# A nanobody against a bacterial CYTH domain

The target is a bacterial CYTH domain-containing protein: MGLEIERKFLVNHTLWQPSDNGILYRQGYIYTHNGNTVRVRIAGNKGYLTLKGKTKGSVRSEFEYEIPLDDAGEMLDTLCDRPLIEKIRFKQKIGELTWEIDNFLGENQGLTLAEVELKNENQKVILPSWVTEEVTHDRRYYNSNLAKNPYSKW

The starting nanobody, numbered sequentially along its chain: QVQLQESGGGLVQPGGSLTLSCAASGYTRNIFKYGWFRQAPGKENEGVAAIFTRNGKTTYADSVKGRFTISRDNAKDTVYLRMNSLKPEDTAIYYCASWKVDYAAATLYKYWGQGTQVTVSS

Predicted complex (target, then binder):
């Protein structure tokens, strides 16, 4: 796999509305230490195992593998810290970039985050009108940290 | 299926108040958010307020903050929009909406009510 280059933003709730193409994500963390994570995820009907390294700037190492759905389910039930992260992810293409907008559920209800994956760290991003504050470096908004300290407790 | 029925609209003078109600019926399990939207003549539909079902957190459009309050009666599956300090620009058809997660299909459904007219005469 390789490097993940991401920017993350808060969303103006009056300007952005969910579309009809949202996908349910359920994910949990087996390991979180010094910015490294081991994550299990079910997205729709596909399971994933993901290893991510520590974020440096907008960049972090990411290695993601599709795994059997039944294995992902068992890993979420037995190997991951609770509670799990649940969210509906929407994808929206704007120019050459695909934006991923996450409406969080459960303990993180009320939070909506937008992310964009970049080809390189210096790629210019034309911000949609519904983007507000950039939170790329605010660790509270990392999914691994939301699993430990959900939005409901802020 | 979810059915949403709005009520409480009407004619009111500037500075007045109204409270809208939205009763949800049918299979309402797994609704995670309710919202109020409005559409004035010749204008696009705009979000007004939303409330999340698990934690009661609310959000508002800037144009109504401090004047409108969304709330929910969990026992009755009813959502309210209390509108104070009404202005002529608040004149619109107000719609209730709900978002429901379908865990089996791993997707989200949105349901709309029929709308209720609010008219603020100058």
């Amino acid at each position: 796999m390789g490097l993940e280059i991401e920017r993350k933003f808060l969303v103006n709730h009056t300007l952005w509305q969910p579309s009809d193409n949202g996908i349910l994500y359920r994910q949990g963390y087996i390991y979180t230490h010094n910015g490294n994570t081991v994550r299990v995820r079910i997205a729709g009907n596909k399971g994933y195992l993901t290893l991510k390294g520590k974020t440096k700037g907008s960049v972090r190492s990411e290695f993601e593998y599709e795994i059997p759905l039944d294995d992902a389910g068992e890993m979420l039930d037995t190997l991951c810290d609770r509670p799990l992260i649940e969210k509906i992810r929407f994808k929206q293409k704007i120019g050459e970039l695909t934006w991923e907008i996450d409406n969080f559920l459960g303990e993180n209800q009320g939070l909506t985050l937008a992310e964009v994956e970049l080809k390189n760290e210096n790629q210019k991003v034309i911000l949609p009108s519904w983007v507000t504050e950039e939170v790329t470096h605010d660790r509270r908004y990392y999914n691994s940290n939301l699993a430990k300290n959900p939005y409901s407790k802020w | 299926q979810v059915q949403l029925q709005e009520s409480g609209g009407g004619l009111v003078q500037p500075g007045g108040s109204l409270t809208l109600s939205c009763a949800a019926s049918g299979y309402t399990r797994n609704i995670f958010k309710y919202g109020w939207f409005r559409q004035a003549p010749g204008k696009e539909n705009e979000g007004v307020a939303a409330i999340f079902t698990r934690n009661g957190k609310t959000t508002y459009a800037d144009s109504v903050k401090g004047r409108f309050t969304i709330s929910r009666d969990n026992a009755k599956d009813t959502v309210y929009l209390r509108m104070n300090s009404l202005k002529p620009e608040d004149t619109a058809i107000y719609y209730c909406a709900s978002w429901k997660v379908d865990y089996a299909a791993a997707t989200l459904y949105k349901y709309w009510g029929q709308g209720t007219q609010v008219t603020v005469s100058s």

All structures and binding effects here are computed predictions, with nothing measured in the laboratory.

## Across the CDR loops

The first mutant combines K33P in CDR1 with Y103L in CDR3 and ranks lower than the starting design, which remains the incumbent. Originally, K33 grazes target P18 and Y103 rests against target L24. The mutant has no reliable predicted pose, so neither mutation can be singled out.

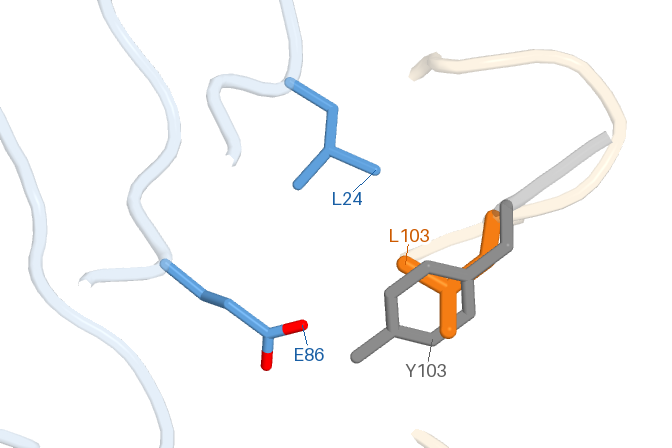
Y103L near target L24 and E86, with the old side chain gray, the new one orange and target residues blue. The close-ups each come from a single predicted structure, whose polar contacts are dashed; the discussion ignores those that don't recur across predictions.

Pairing T53L in CDR2 with V101L in CDR3 also ranks lower. In the incumbent, T53 brushes target Q109 and V101 meets target L105. Leucine adds bulk at both positions, but crowding is only a guess, since the mutant's placement is uncertain.

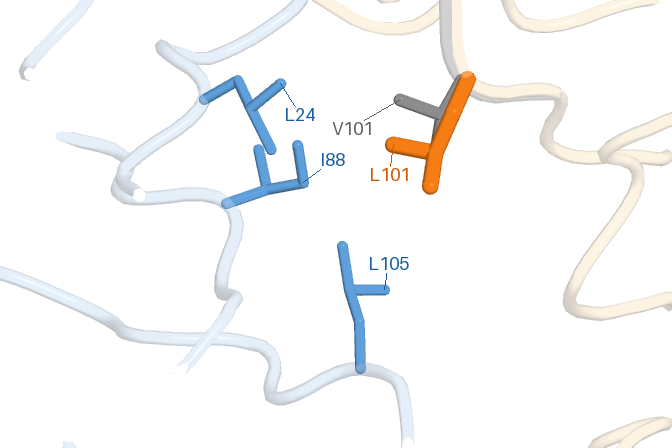
V101L beside target L24, I88 and L105.

With F52H and T107Y, the design ranks lower. F52 lies against target Q109 and G110, while T107 hydrogen-bonds to the backbone of target G22. Histidine is more polar than phenylalanine and tyrosine much larger than threonine, but no dependable pose shows which matters.

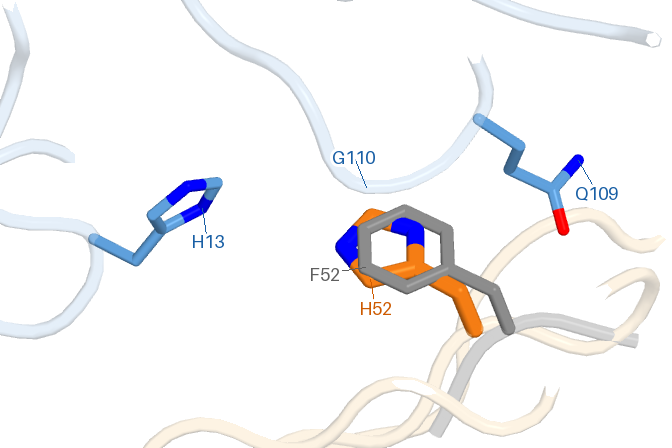
F52H with target H13, Q109 and G110.

F32K together with A104S ranks lower. F32 leans on target L105, whereas A104 has no consistent partner. A charged lysine may suit that leucine poorly, though this complex is also too uncertain to interpret.

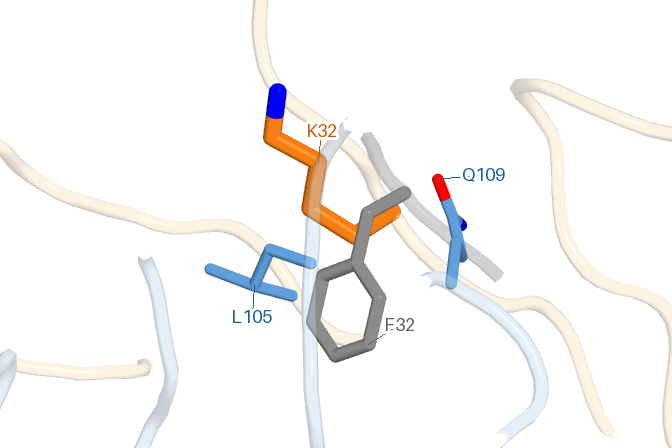
F32K near target L105 and Q109.

On its own, R54H in CDR2 ranks lower. The arginine lies along target G106 and Q109, hydrogen-bonds to Q109 through its backbone, and forms a salt bridge with target E107. The mutant cannot be placed with confidence, plausibly because histidine, shorter and mostly neutral, cannot replace that bridge.

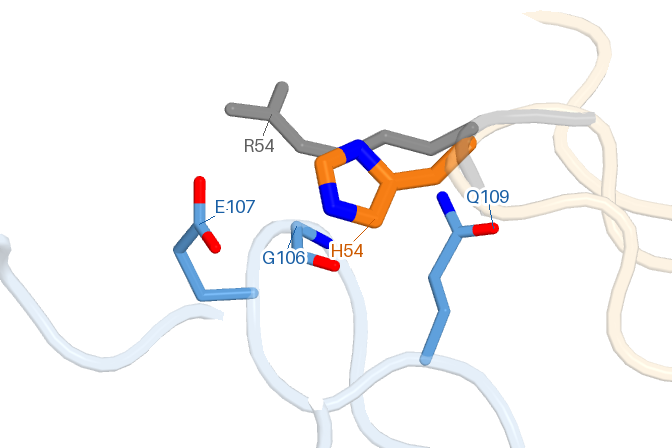
R54H laid onto the earlier design's pose, beside target G106, E107 and Q109.

## CDR3 and the target's S19–L24 stretch

L108N ranks far higher and becomes the incumbent. Leucine offers only nonpolar contact with target I88 and F90. Asparagine keeps that contact, adds hydrogen bonds to the backbone of target S19 and G22, and pairs backbone to backbone with target N21. Its amide seems well suited to a spot where exposed backbone borders a hydrophobic patch. Further hydrogen bonds appear from binder K33, T53 and W99 to target Q17, Q109 and P18, respectively.

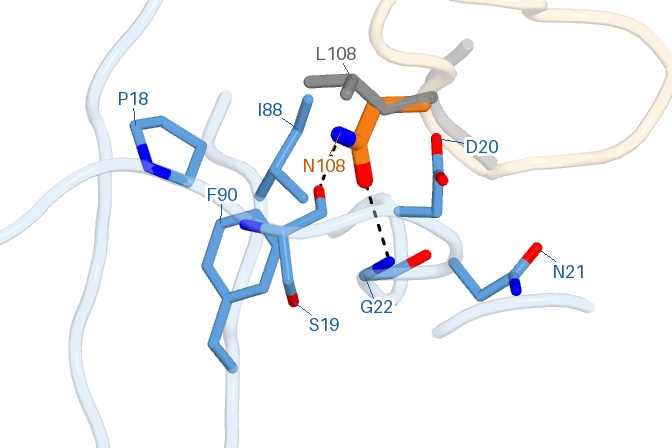
L108N among target P18, S19, D20, N21, G22, I88 and F90.

Adding F32Y and A106G gives a mutant that ranks lower. Tyrosine keeps F32's contact with target L105 but loses I88. Glycine preserves the backbone pairing with target L24 but, lacking alanine's methyl group, leaves target G44. Binder T107 and N108 gain bonds to target N21, while K33 and F37 release target Q17 and W99 loses its bond to P18. The cost cannot be assigned to either mutation.

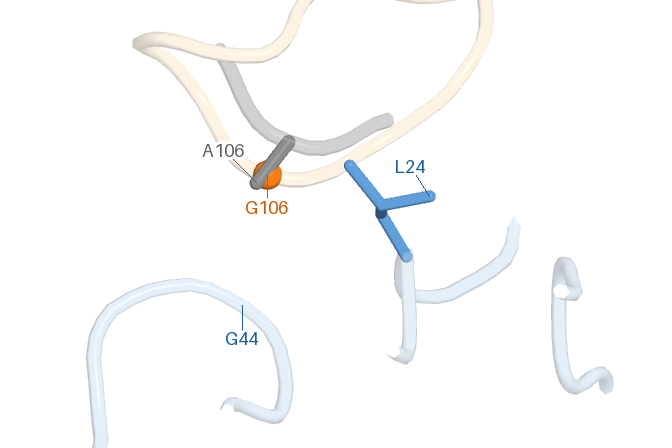
A106G next to target L24 and G44.

## CDR2, CDR1 and their target loops

The combination of T53G and R54Y ranks far lower. Both positions keep their backbone hydrogen bonds to target Q109, and tyrosine lies against G106 and Q109, but the salt bridge to E107 disappears. Lost charge is a likely cause, although glycine may also loosen the loop, and N108 loses its backbone pairing with target N21.

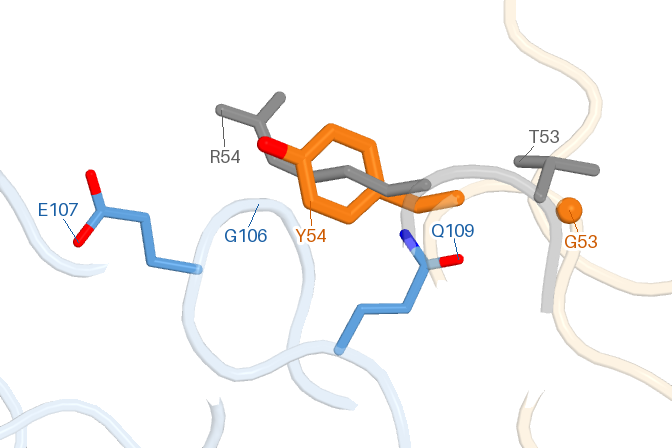
R54Y and T53G by target G106, E107 and Q109.

K33I with A106G ranks higher, and both join N108 in the incumbent. Position 33 trades a hydrogen bond to target Q17 for nonpolar contact with H13, while G106 again keeps target L24 and gives up G44. Binder F52 also reaches H13, A50 bonds to target T14 and F32 meets target N103, although N108's bond to S19 goes. Since A106G has appeared in a lower-ranking pair, isoleucine is the tempting explanation, but neither mutation is tested alone.

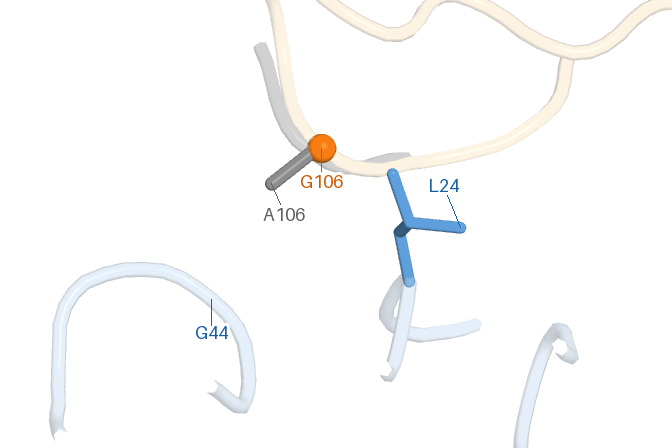
A106G alongside target L24 and G44.

R54S ranks far lower. Serine retains the backbone bond to target Q109 and adds another hydrogen bond there, yet loses both G106 and the E107 salt bridge. Histidine, tyrosine and serine all lack arginine's long, positively charged side chain, suggesting that the reach to E107 is what counts.

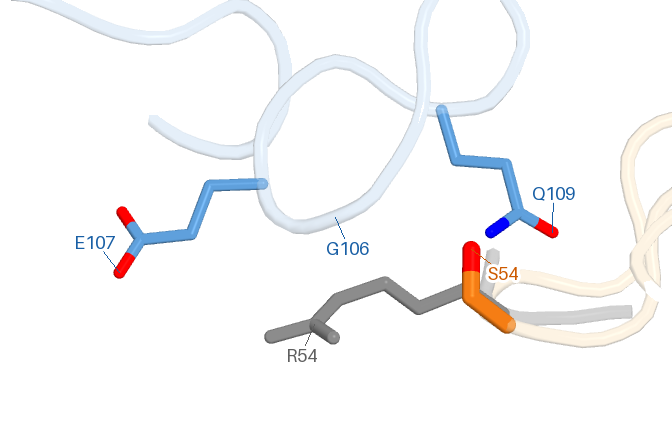
R54S facing target G106, E107 and Q109.

## CDR1 and CDR3 along the target's strands

The mutant carrying F32A and Y103G ranks far lower. In the incumbent, F32 covers target N103 and L105, while binder Y103 touches target L24 and hydrogen-bonds to E86. Removing both rings probably strips away much contact surface, and no credible pose remains.

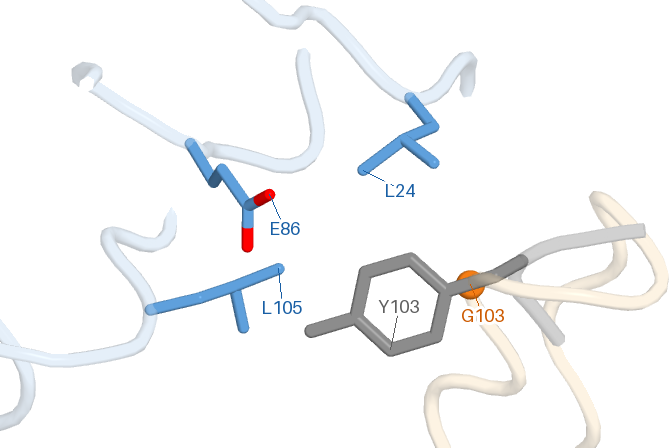
Y103G laid onto the earlier design's pose, near target L24, E86 and L105.

By itself, T107G ranks far lower. Threonine hydrogen-bonds to the backbone of target N21 and G22, whereas glycine only skims G22, L24 and I88. Binder W99 also loses contact with target W16 and F90. The small hydroxyl-bearing side chain likely anchors this part of CDR3, which glycine leaves more flexible.

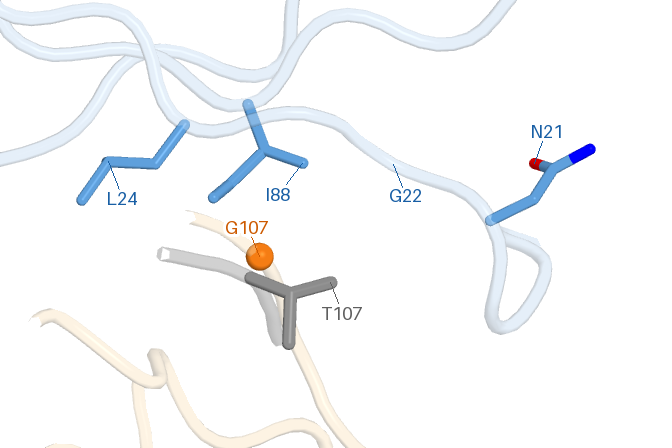
T107G amid target N21, G22, L24 and I88.

Together, F32Y and Y109H rank higher and enter the incumbent. Y32 meets target N103 and L105 just as phenylalanine does. Binder Y109 only grazes target N21, and histidine has no lasting partner. These contacts do not explain the gain, and F32Y's earlier appearance in a lower-ranking pair cautions against crediting it alone.

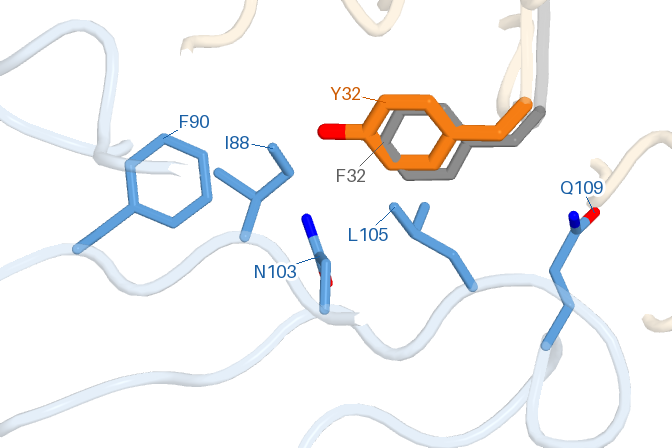
F32Y surrounded by target I88, F90, N103, L105 and Q109.

Y103E ranks far lower. Tyrosine's ring rests on target L24 and its hydroxyl bonds to E86. Glutamate scarcely reaches L24, loses that bond and probably repels the acidic E86. Farther away, binder A50 and T59 lose backbone bonds to target T14, though Y60 gains one.

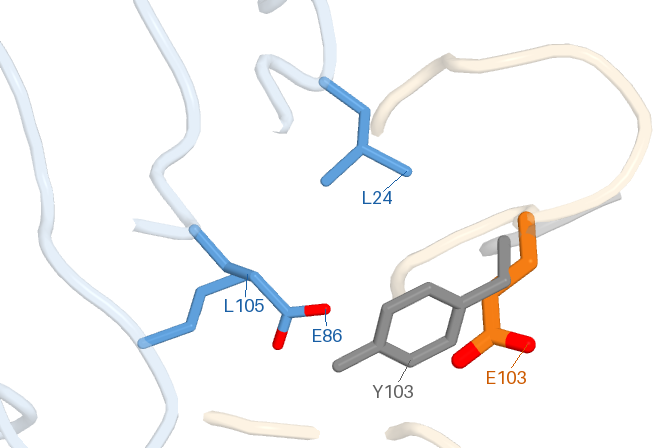
Y103E opposite target L24, E86 and L105.

I33V ranks about the same, so the incumbent keeps isoleucine. Valine still contacts target H13, and binder V101 picks up target I88. Isoleucine's extra carbon appears to matter little here.

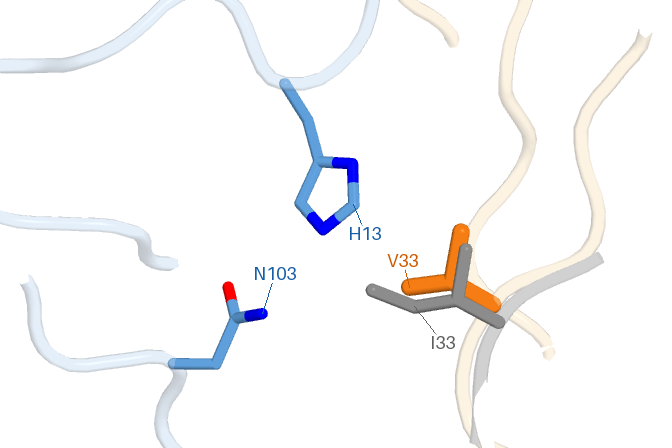
I33V beside target H13 and N103.

## The whole interface

The best design carries F32Y, K33I, A106G, L108N and Y109H, and ranks far higher than the start, with a confidently predicted interface: QVQLQESGGGLVQPGGSLTLSCAASGYTRNIYIYGWFRQAPGKENEGVAAIFTRNGKTTYADSVKGRFTISRDNAKDTVYLRMNSLKPEDTAIYYCASWKVDYAAGTNHKYWGQGTQVTVSS

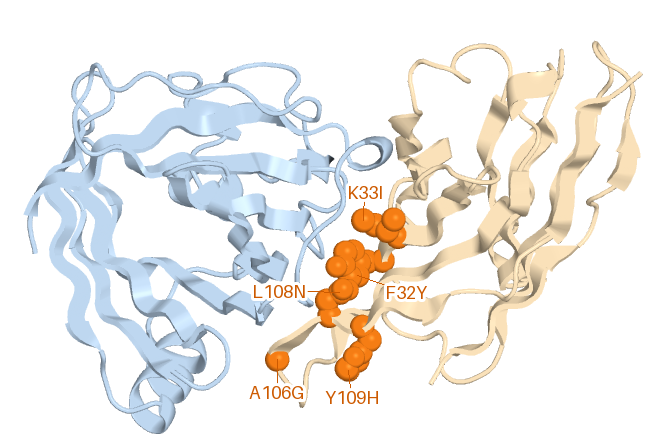
The final complex, with the target pale blue, the binder pale orange and side chains that differ from the start as orange spheres.

The predictions favor a binder that combines hydrogen bonds to the target's backbone with well-placed nonpolar contact. The clearest preferences come from single mutations: arginine at binder 54 for target E107, tyrosine at 103 for L24 and E86, threonine at 107 for the N21–G22 backbone, and asparagine at 108 for the same stretch beside I88 and F90.

Isoleucine and valine serve about equally at binder 33, against target H13. With less certainty, the predictions favor an aromatic ring at 32 over target L105 and keeping F52 against Q109 and G110. Glycine at 106 and histidine at 109 are accommodated, without a demonstrated benefit of their own. The changes to avoid are removing the positive charge at 54, placing an acid at 103 and trimming 107 to glycine.